# Mutating an antibody Fv against a bacterial YwbE family protein

The binder covers a surface made of a histidine-rich loop, a short helical stretch and neighboring strands of a bacterial YwbE family protein.

Target sequence: MDGTKRADIEPGKKVKVVQKQDQPSGKLTEGVVKDILTNSKSHHHGIKVRLESGIVGRVKEIEN

Starting Fv: VH: QVQLVQSGAEMKKPGASVKVSCKASGYTFTAASIHWVRQAPGQGLEWMGWIYPLDGKTNYAQKFQDWVTMTRDTSINTAYMELRLRSDDTAVYYCARTDPYPDNTIFEDWGQGTLVTVSS VL: DIQMTQSPSFLSASVGDRVTITCRASQGINNYLAWYQQKPGKAPKLLIYAASTLQRGVPSRFGGSGSGTEFTLTISSLQPEDFATYYCQQSYDEPLTFGPGTKVEIK

Predicted starting complex, target first:
């Protein structure tokens, strides 16, 4: 799943995010969702989350 | 200073296609999506969809799903919108850039618009 | 889809007047609302985002308020350069949708 819909994301899910500085390259950072920061129903760049590591990024991949 | 420069006006017949270009400068082209918005003469703004230049992913408004194709060429920082024209598709077609990081999807930078006239 | 309406469709006002334009969403959109100004022959210009945040470089006479389903754009003292059409736009969900516009003309 591509992380553009808020309903597909919940705390504890393993995800890959793109951080702000990584938007041009598309570099992905892996982690576990702590907080969901985007309050809209969808976002075309991906729902913004905070990982348990403290890293903030937009979800590009949702893992099992 | 972000700039979006679009190709010139087009006159077409129903059933033809038009391909409007949008050349981006002043930012990293792969870092932000390009949206296409049209405006029929004397009418309001209608969102058509977006393309994400990094991977070429698109999403189209349902109305345009079978009629529009959005593409890009990252080697020349250019987005394209191709539309199979019907008689009611006369409009100014805009490209617009969004910053990916604000949660609001807002159109901070717009191209100058491209008039596409579909003659009967 | 989220339908956006605006009122009035048209208003006539004098320089110096306070102008208020309203925008209504068919469902709750939190603060995911932007306002644009468009002059004839020009692309729209962003004025306000997140319902009430003034875009950089926009005069302070413009203000926005509201949340949920009802929003206002206010021009506290109308200037000659403010005669234009104003659009609201929601970004809560796709398809992104605009209000039908409010044309502001000189009396």
């Amino acid at each position: 799943m591509d992380g553009t819909k808020r309903a597909d994301i919940e705390p504890g899910k393993k995800v890959k995010v793109v951080q702000k500085q990584d938007q041009p390259s598309g570099k992905l950072t892996e982690g576990v969702v702590k907080d969901i920061l985007t309050n809209s129903k969808s976002h075309h760049h991906g729902i913004k989350v905070r990982l348990e590591s403290g890293i903030v990024g937009r979800v590009k991949e949702i893992e099992n | 200073q972000v700039q979006l420069v679009q190709s010139g006006a087009e006159m077409k017949k129903p059933g033809a296609s038009v391909k409007v270009s949008c050349k981006a400068s002043g930012y990293t082209f792969t870092a932000a999506s390009i949206h296409w918005v049209r405006q029929a003469p004397g009418q309001g703004l209608e969102w058509m969809g977006w393309i994400y230049p990094l991977d070429g992913k698109t999403n189209y408004a349902q109305k345009f799903q079978d009629w529009v194709t959005m593409t890009r060429d990252t080697s020349i920082n250019t987005a394209y919108m191709e539309l199979r024209l019907r008689s009611d598709d006369t409009a100014v077609y805009y490209c617009a850039r969004t910053d990916p990081y604000p949660d609001n999807t807002i159109f901070e930078d717009w191209g100058q618009g491209t008039l596409v006239t579909v003659s009967s | 889809d989220i339908q956006m309406t605006q009122s009035p469709s048209f208003l006539s006002a004098s320089v110096g007047d306070r102008v208020t334009i309203t925008c209504r969403a068919s469902q709750g959109i939190n603060n995911y609302l932007a306002w644009y100004q468009q002059k004839p022959g020009k692309a729209p210009k962003l004025l306000i985002y997140a319902a009430s945040t003034l875009q950089r470089g926009v005069p302070s006479r413009f203000g926005g308020s509201g949340s949920g389903t009802e929003f206002t754009l206010t021009i506290s003292s109308l200037q000659p350069e403010d005669f234009a059409t104003y659009y609201c736009q929601q970004s809560y969900d796709e398809p992104l949708t605009f209000g039908p516009g409010t044309k502001v003309e000189i009396k």

Structures and outcomes here are computed, not measured, so every statement about binding is a prediction. Numbering is sequential along each chain. Binder residues are marked heavy or light, and the others belong to the target.

## Light D93Y

What happens when tyrosine replaces light Asp93, which forms a salt bridge with the target's Lys41 and a hydrogen bond with Ser42?

Predicted affinity falls relative to the starting design. The mutant cannot be placed reliably, but losing the charge opposite Lys41 is a plausible cause.

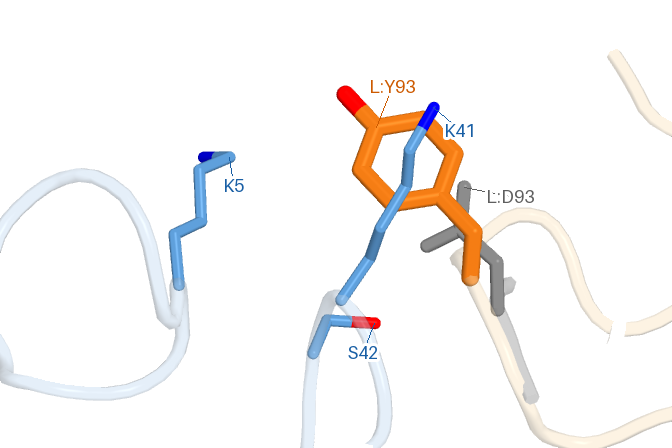
Light D93Y near Lys41 and Ser42, with the old side chain gray, the new one orange and target residues blue. Dashes in these pictures mark polar contacts in a single prediction; the discussion ignores those that don't recur across predictions.

## Light Y32Q

Light Tyr32 rests against Asn39 and Ser40 and hydrogen-bonds to their backbone. How does glutamine compare?

Predicted affinity is about the same, so the starting design stays. Light Gln32 touches Ser40 and hydrogen-bonds to Asn39, as light Asn30 and Asn31 now do too. These polar contacts may offset the missing ring.

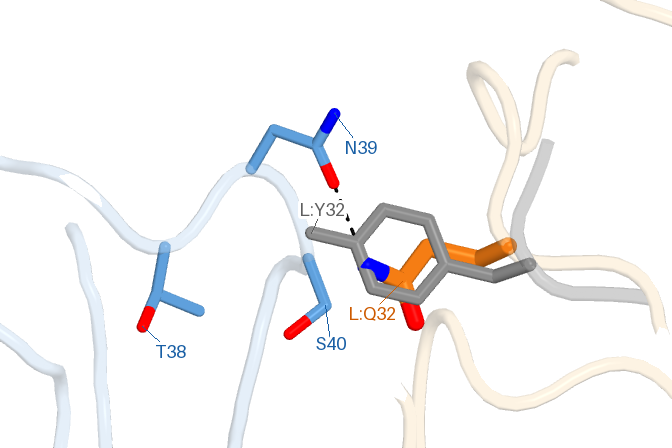
Light Y32Q with Thr38, Asn39 and Ser40.

## Heavy L54F and Y101D, light S91Y and Y92F

Heavy Tyr101 touches Lys20 and binds Lys48 and Arg58 through its backbone, while light Tyr92 lies along Ser40 to Ser42. Heavy Leu54 and light Ser91 only graze the target. What does changing them together do?

The combination is predicted to weaken binding greatly. No dependable pose emerges, and no single mutation can be blamed.

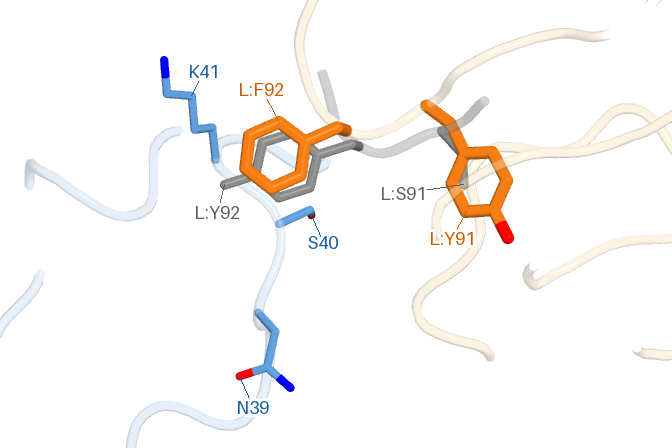
Light Y92F and S91Y beside Asn39, Ser40 and Lys41.

## Heavy A32V

Heavy Ala32 just brushes His45. Does a larger side chain matter here?

The calculation shows no clear preference, and alanine stays. Valine is equally peripheral, and the loss of hydrogen bonds from heavy Thr30 to Pro24 and heavy His35 to His44 has little apparent effect.

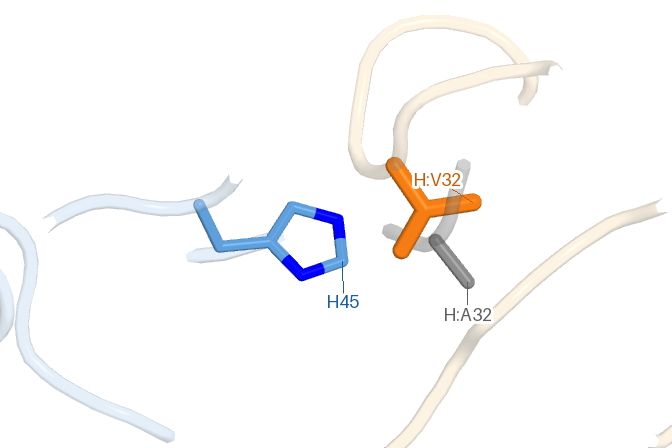
Heavy A32V near His45.

## Heavy S33D

Heavy Ser33 hydrogen-bonds to His44 and His45. How does aspartate fare in its place?

This mutant is expected to be a much stronger binder and becomes the running best. Heavy Asp33 bonds to both histidines and also presses against His45, although heavy Thr30, Ala31 and His35 lose contacts. A carboxylate probably suits the pair better than a hydroxyl, since it accepts hydrogen bonds well and would attract any positive charge they carry.

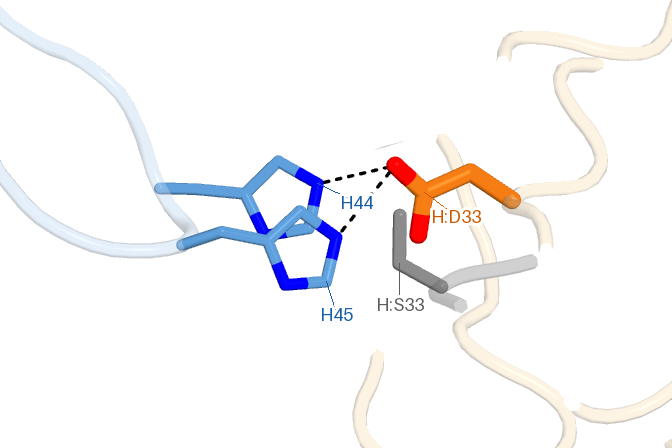
Heavy S33D with His44 and His45.

## Heavy Y52V, L54R and Y101E, light Y92W

Heavy Tyr52 contacts His45, heavy Leu54 skims Gln23 and Pro24, heavy Tyr101 meets Lys20, Lys48 and Arg58, and light Tyr92 covers Ser40 and Lys41. What follows from replacing them all?

Predicted affinity falls far below the running best. The modeled placement is too uncertain to explain why, though both mutants with an acid at heavy 101 fare badly despite the basic residues nearby.

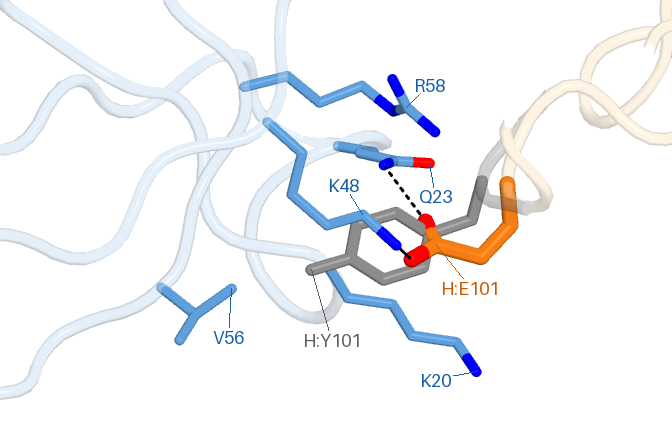
Heavy Y101E among Lys20, Lys48 and Arg58.

## Heavy P53T, P100Y and Y101F, light Y32N

Heavy Pro100 touches His45 and bonds to Arg58 through its backbone, heavy Tyr101 leans on Lys20 and Lys48, and light Tyr32 meets Asn39 and Ser40. Heavy Pro53 has no lasting contact. How does this set perform?

It is predicted to stabilize the complex, and all four mutations enter the running best. Heavy Tyr100 spreads across Gln23, His45 and Arg58, and heavy Phe101 additionally reaches Val56 and Gly57. Light Asn32 hydrogen-bonds to Asn39, while heavy Thr53 stays off the target. Broader aromatic packing may explain the gain, but this mutant cannot apportion the credit.

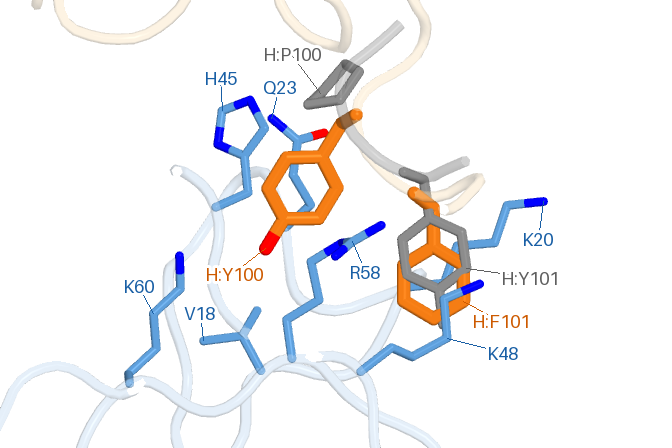
Heavy Y101F and P100Y with Lys20, Gln23, His45, Lys48 and Arg58.

## Heavy L54H, Y100W and F101L, light S91T

Heavy Tyr100 and Phe101 span the surface from Gln23 to Lys48, whereas heavy Leu54 and light Ser91 sit at the margins. What is the effect of exchanging them?

The calculation strongly disfavors the mutant. Heavy Trp100 adds Val18, but heavy Leu101 packs only against Lys20, and heavy Asp103 loses its salt bridge to Arg58. The marginal positions gain nothing. Reduced coverage and a disturbed CDR-H3 loop could both contribute.

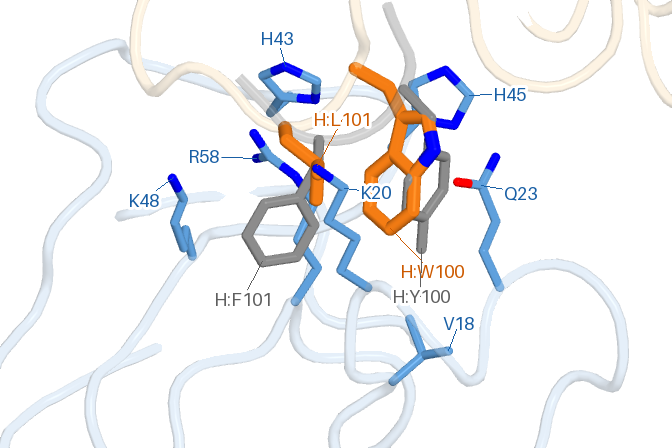
Heavy Y100W and F101L near Val18, Lys20, Gln23 and Arg58.

## Heavy Y52K

In the running best, heavy Tyr52 lies against His45 and hydrogen-bonds to Gln23. What does lysine do there?

It is predicted to destabilize the complex severely. Heavy Lys52 contacts both His44 and His45 and bonds to the His44 backbone, but the Gln23 link disappears, as does heavy Tyr100's packing against Arg58. A positive charge may also be unwelcome beside the histidines.

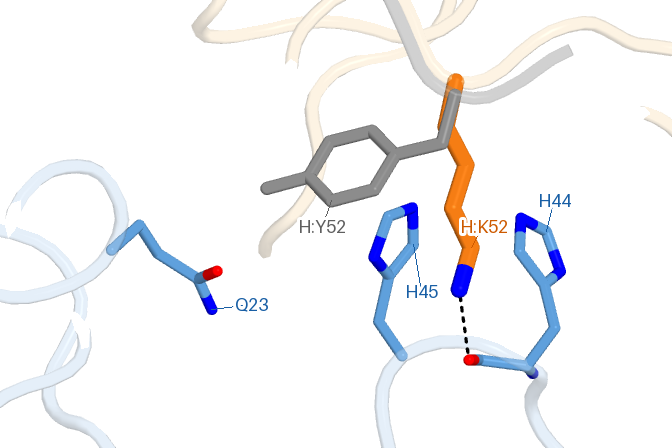
Heavy Y52K with Gln23, His44 and His45.

## Heavy P102A

Heavy Pro102 makes a backbone hydrogen bond to Arg58. What changes with alanine?

Predicted affinity rises, making this the running best. The bond persists, heavy Tyr100 gains a hydrogen bond to Lys60, and heavy Phe101 reaches Gln19. Heavy Phe101 gives up its own bond to Arg58, and heavy Asp103 leaves Thr38. Removing proline's constraint may let the neighboring rings settle better.

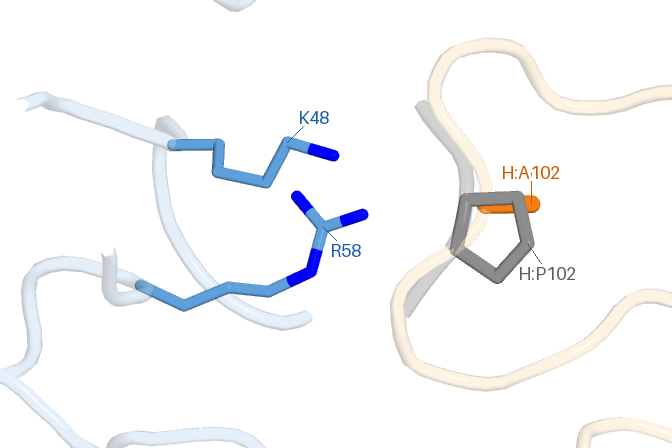
Heavy P102A near Lys48 and Arg58.

## Heavy L54W and D103W, light N30V and E94S

Heavy Asp103 now forms a salt bridge with Lys48, and light Asn30 bonds to the Asn39 backbone. Heavy Leu54 and light Glu94 make only glancing contact. How do these substitutions turn out?

The mutant is expected to be a weaker binder. Heavy Trp54 meets Pro24 and light Val30 meets Asn39, but heavy Trp103 merely skims Leu37 and light Ser94 has no steady partner. The added packing probably fails to repay the lost salt bridge and hydrogen bond.

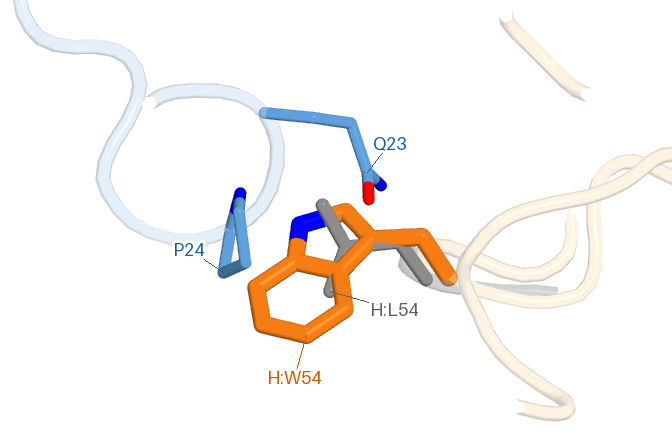
Heavy L54W beside Gln23 and Pro24.

## Heavy A31D, D33S, Y100P and F101Y

Heavy Ala31 grazes Gln23, heavy Asp33 holds His44 and His45, and heavy Tyr100 and Phe101 flank Arg58. What if the first becomes aspartate and the rest revert to their starting residues?

These changes are predicted to weaken binding sharply. Heavy Ser33 bonds only to His44, heavy Pro100 loses Gln23, Arg58 and Lys60, and heavy Tyr101 loses Gln19, Lys48 and Gly57. Heavy Asp31 finds no partner. The cost is likely shared among several positions.

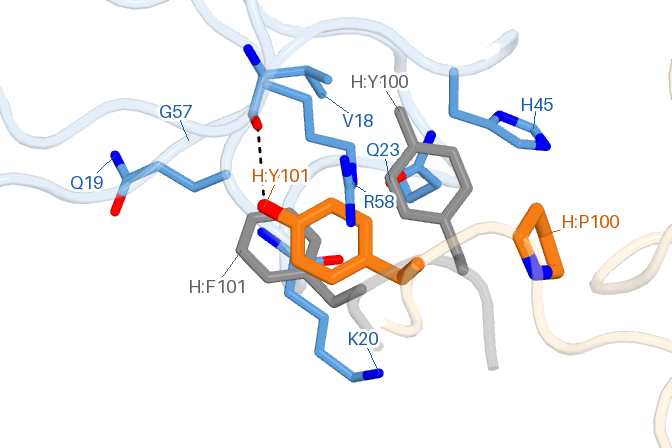
Heavy F101Y and Y100P with Lys20, Gln23, His45 and Arg58.

## Heavy Y100P

Heavy Tyr100 contacts Gln23, His45, Arg58 and Lys60. What does restoring proline do by itself?

Predicted affinity drops. Proline keeps His45 and the backbone bond to Arg58 but loses the remaining contacts, and heavy Thr30 and Tyr52 release Gln23. This isolates a contribution from the tyrosine, probably through both its ring and its hydroxyl.

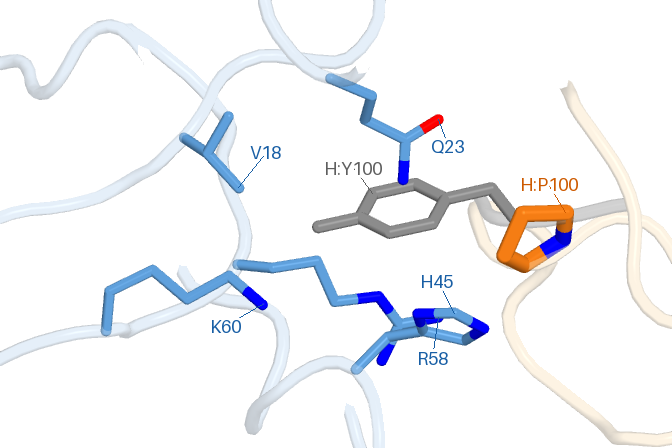
Heavy Y100P among Gln23, His45, Arg58 and Lys60.

## Heavy Y52M

Heavy Tyr52 bridges Gln23 and His45. How does methionine compare?

The mutation is disfavored by the calculation. Heavy Met52 nestles against His44 and His45 without bonding to Gln23, and heavy Tyr100 loses Lys60. Lysine also lacked the Gln23 bond, which suggests that packing against the histidines is not enough.

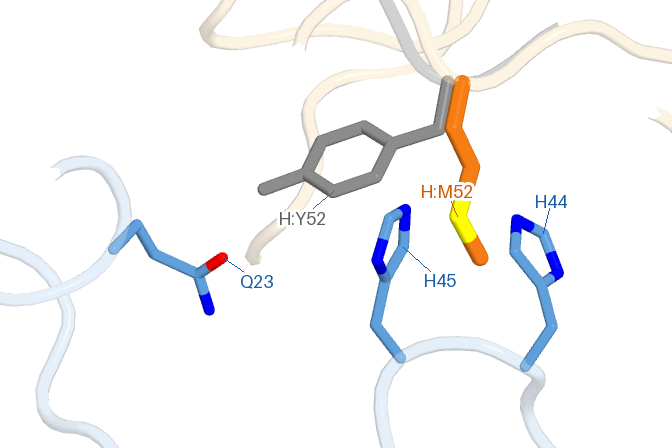
Heavy Y52M with Gln23, His44 and His45.

## Heavy D33T

Heavy Asp33 engages both His44 and His45. What happens with threonine?

A much weaker binder is expected. Heavy Thr33 retains only a hydrogen bond to His45. Serine could reach both histidines in the starting design and still trailed aspartate, so the carboxylate itself seems to matter.

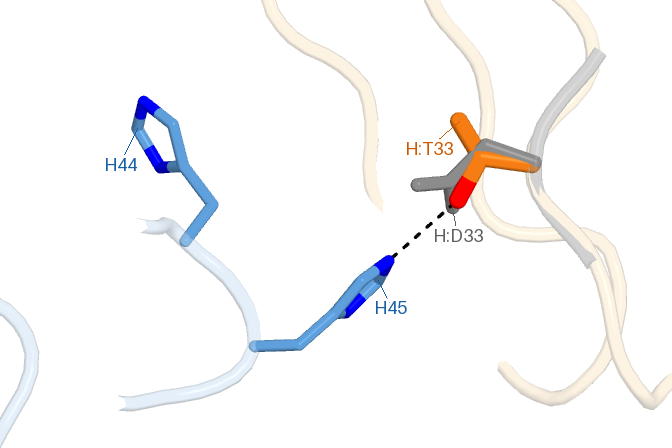
Heavy D33T beside His44 and His45.

## Heavy D33T, F101Y and A102G, light N30S

Heavy Asp33 binds the histidine pair, heavy Phe101 covers Gln19, Lys20, Lys48, Gly57 and Arg58, heavy Ala102 bonds to Arg58, and light Asn30 bonds to Asn39. What comes of mutating them together?

Predicted affinity falls steeply. Heavy Tyr101 adds hydrogen bonds to the backbone of Val18, Lys20 and Val56, and heavy Gly102 keeps Arg58. However, heavy Thr33 again misses His44, and light Ser30 hardly reaches Asn39. D33T alone could account for a large loss, leaving the other mutations' effects unresolved.

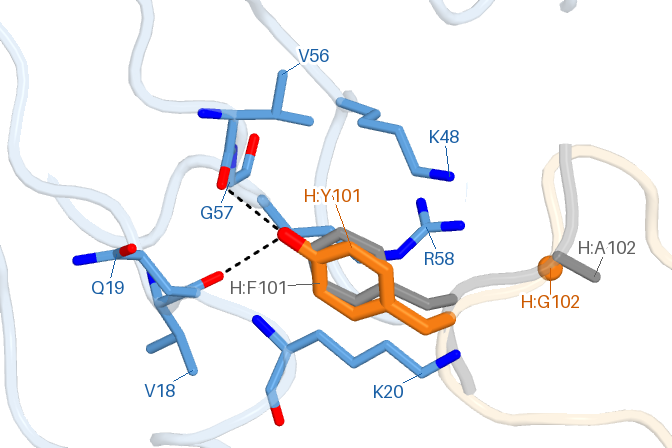
Heavy F101Y and A102G near Val18, Lys20, Val56 and Arg58.

## What this target wants from a binder

The best design overall carries heavy S33D, P53T, P100Y, Y101F and P102A with light Y32N. It has a confidently modeled interface and is expected to bind much more strongly than the starting design.

Final Fv: VH: QVQLVQSGAEMKKPGASVKVSCKASGYTFTAADIHWVRQAPGQGLEWMGWIYTLDGKTNYAQKFQDWVTMTRDTSINTAYMELRLRSDDTAVYYCARTDYFADNTIFEDWGQGTLVTVSS VL: DIQMTQSPSFLSASVGDRVTITCRASQGINNNLAWYQQKPGKAPKLLIYAASTLQRGVPSRFGGSGSGTEFTLTISSLQPEDFATYYCQQSYDEPLTFGPGTKVEIK

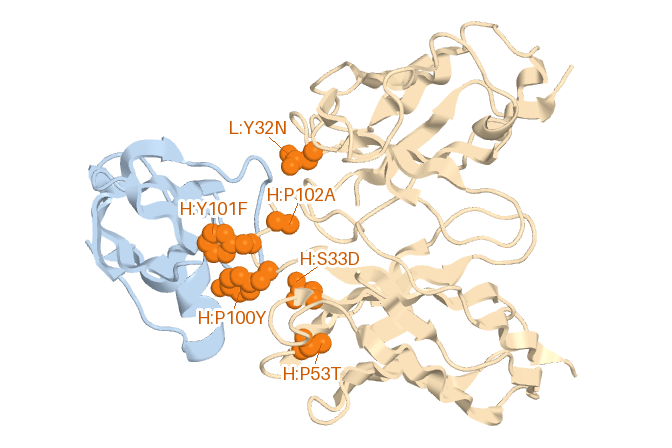
The final complex, with the target pale blue, the binder pale orange and side chains that differ from the start as orange spheres.

The predictions most clearly favor aspartate at heavy 33, facing His44 and His45. They also favor tyrosine at heavy 52 to link Gln23 and His45, tyrosine at heavy 100 to reach across Arg58 to Lys60, and alanine over proline at heavy 102. Phenylalanine at heavy 101 covers the patch around Lys20 and Lys48, though it is never tested alone.

Around this core, the calculations favor keeping light Asp93 opposite Lys41 and, less certainly, heavy Asp103 opposite Lys48. Light 30 to 32 offer polar side chains to Asn39, while heavy Trp50 and light Tyr92 supply aromatic packing against the histidine-rich loop.

The predictions argue against serine or threonine at heavy 33, lysine or methionine at heavy 52, proline at heavy 100 and tyrosine at light 93. Acids at heavy 101 also look unpromising, although that evidence comes only from combined mutations.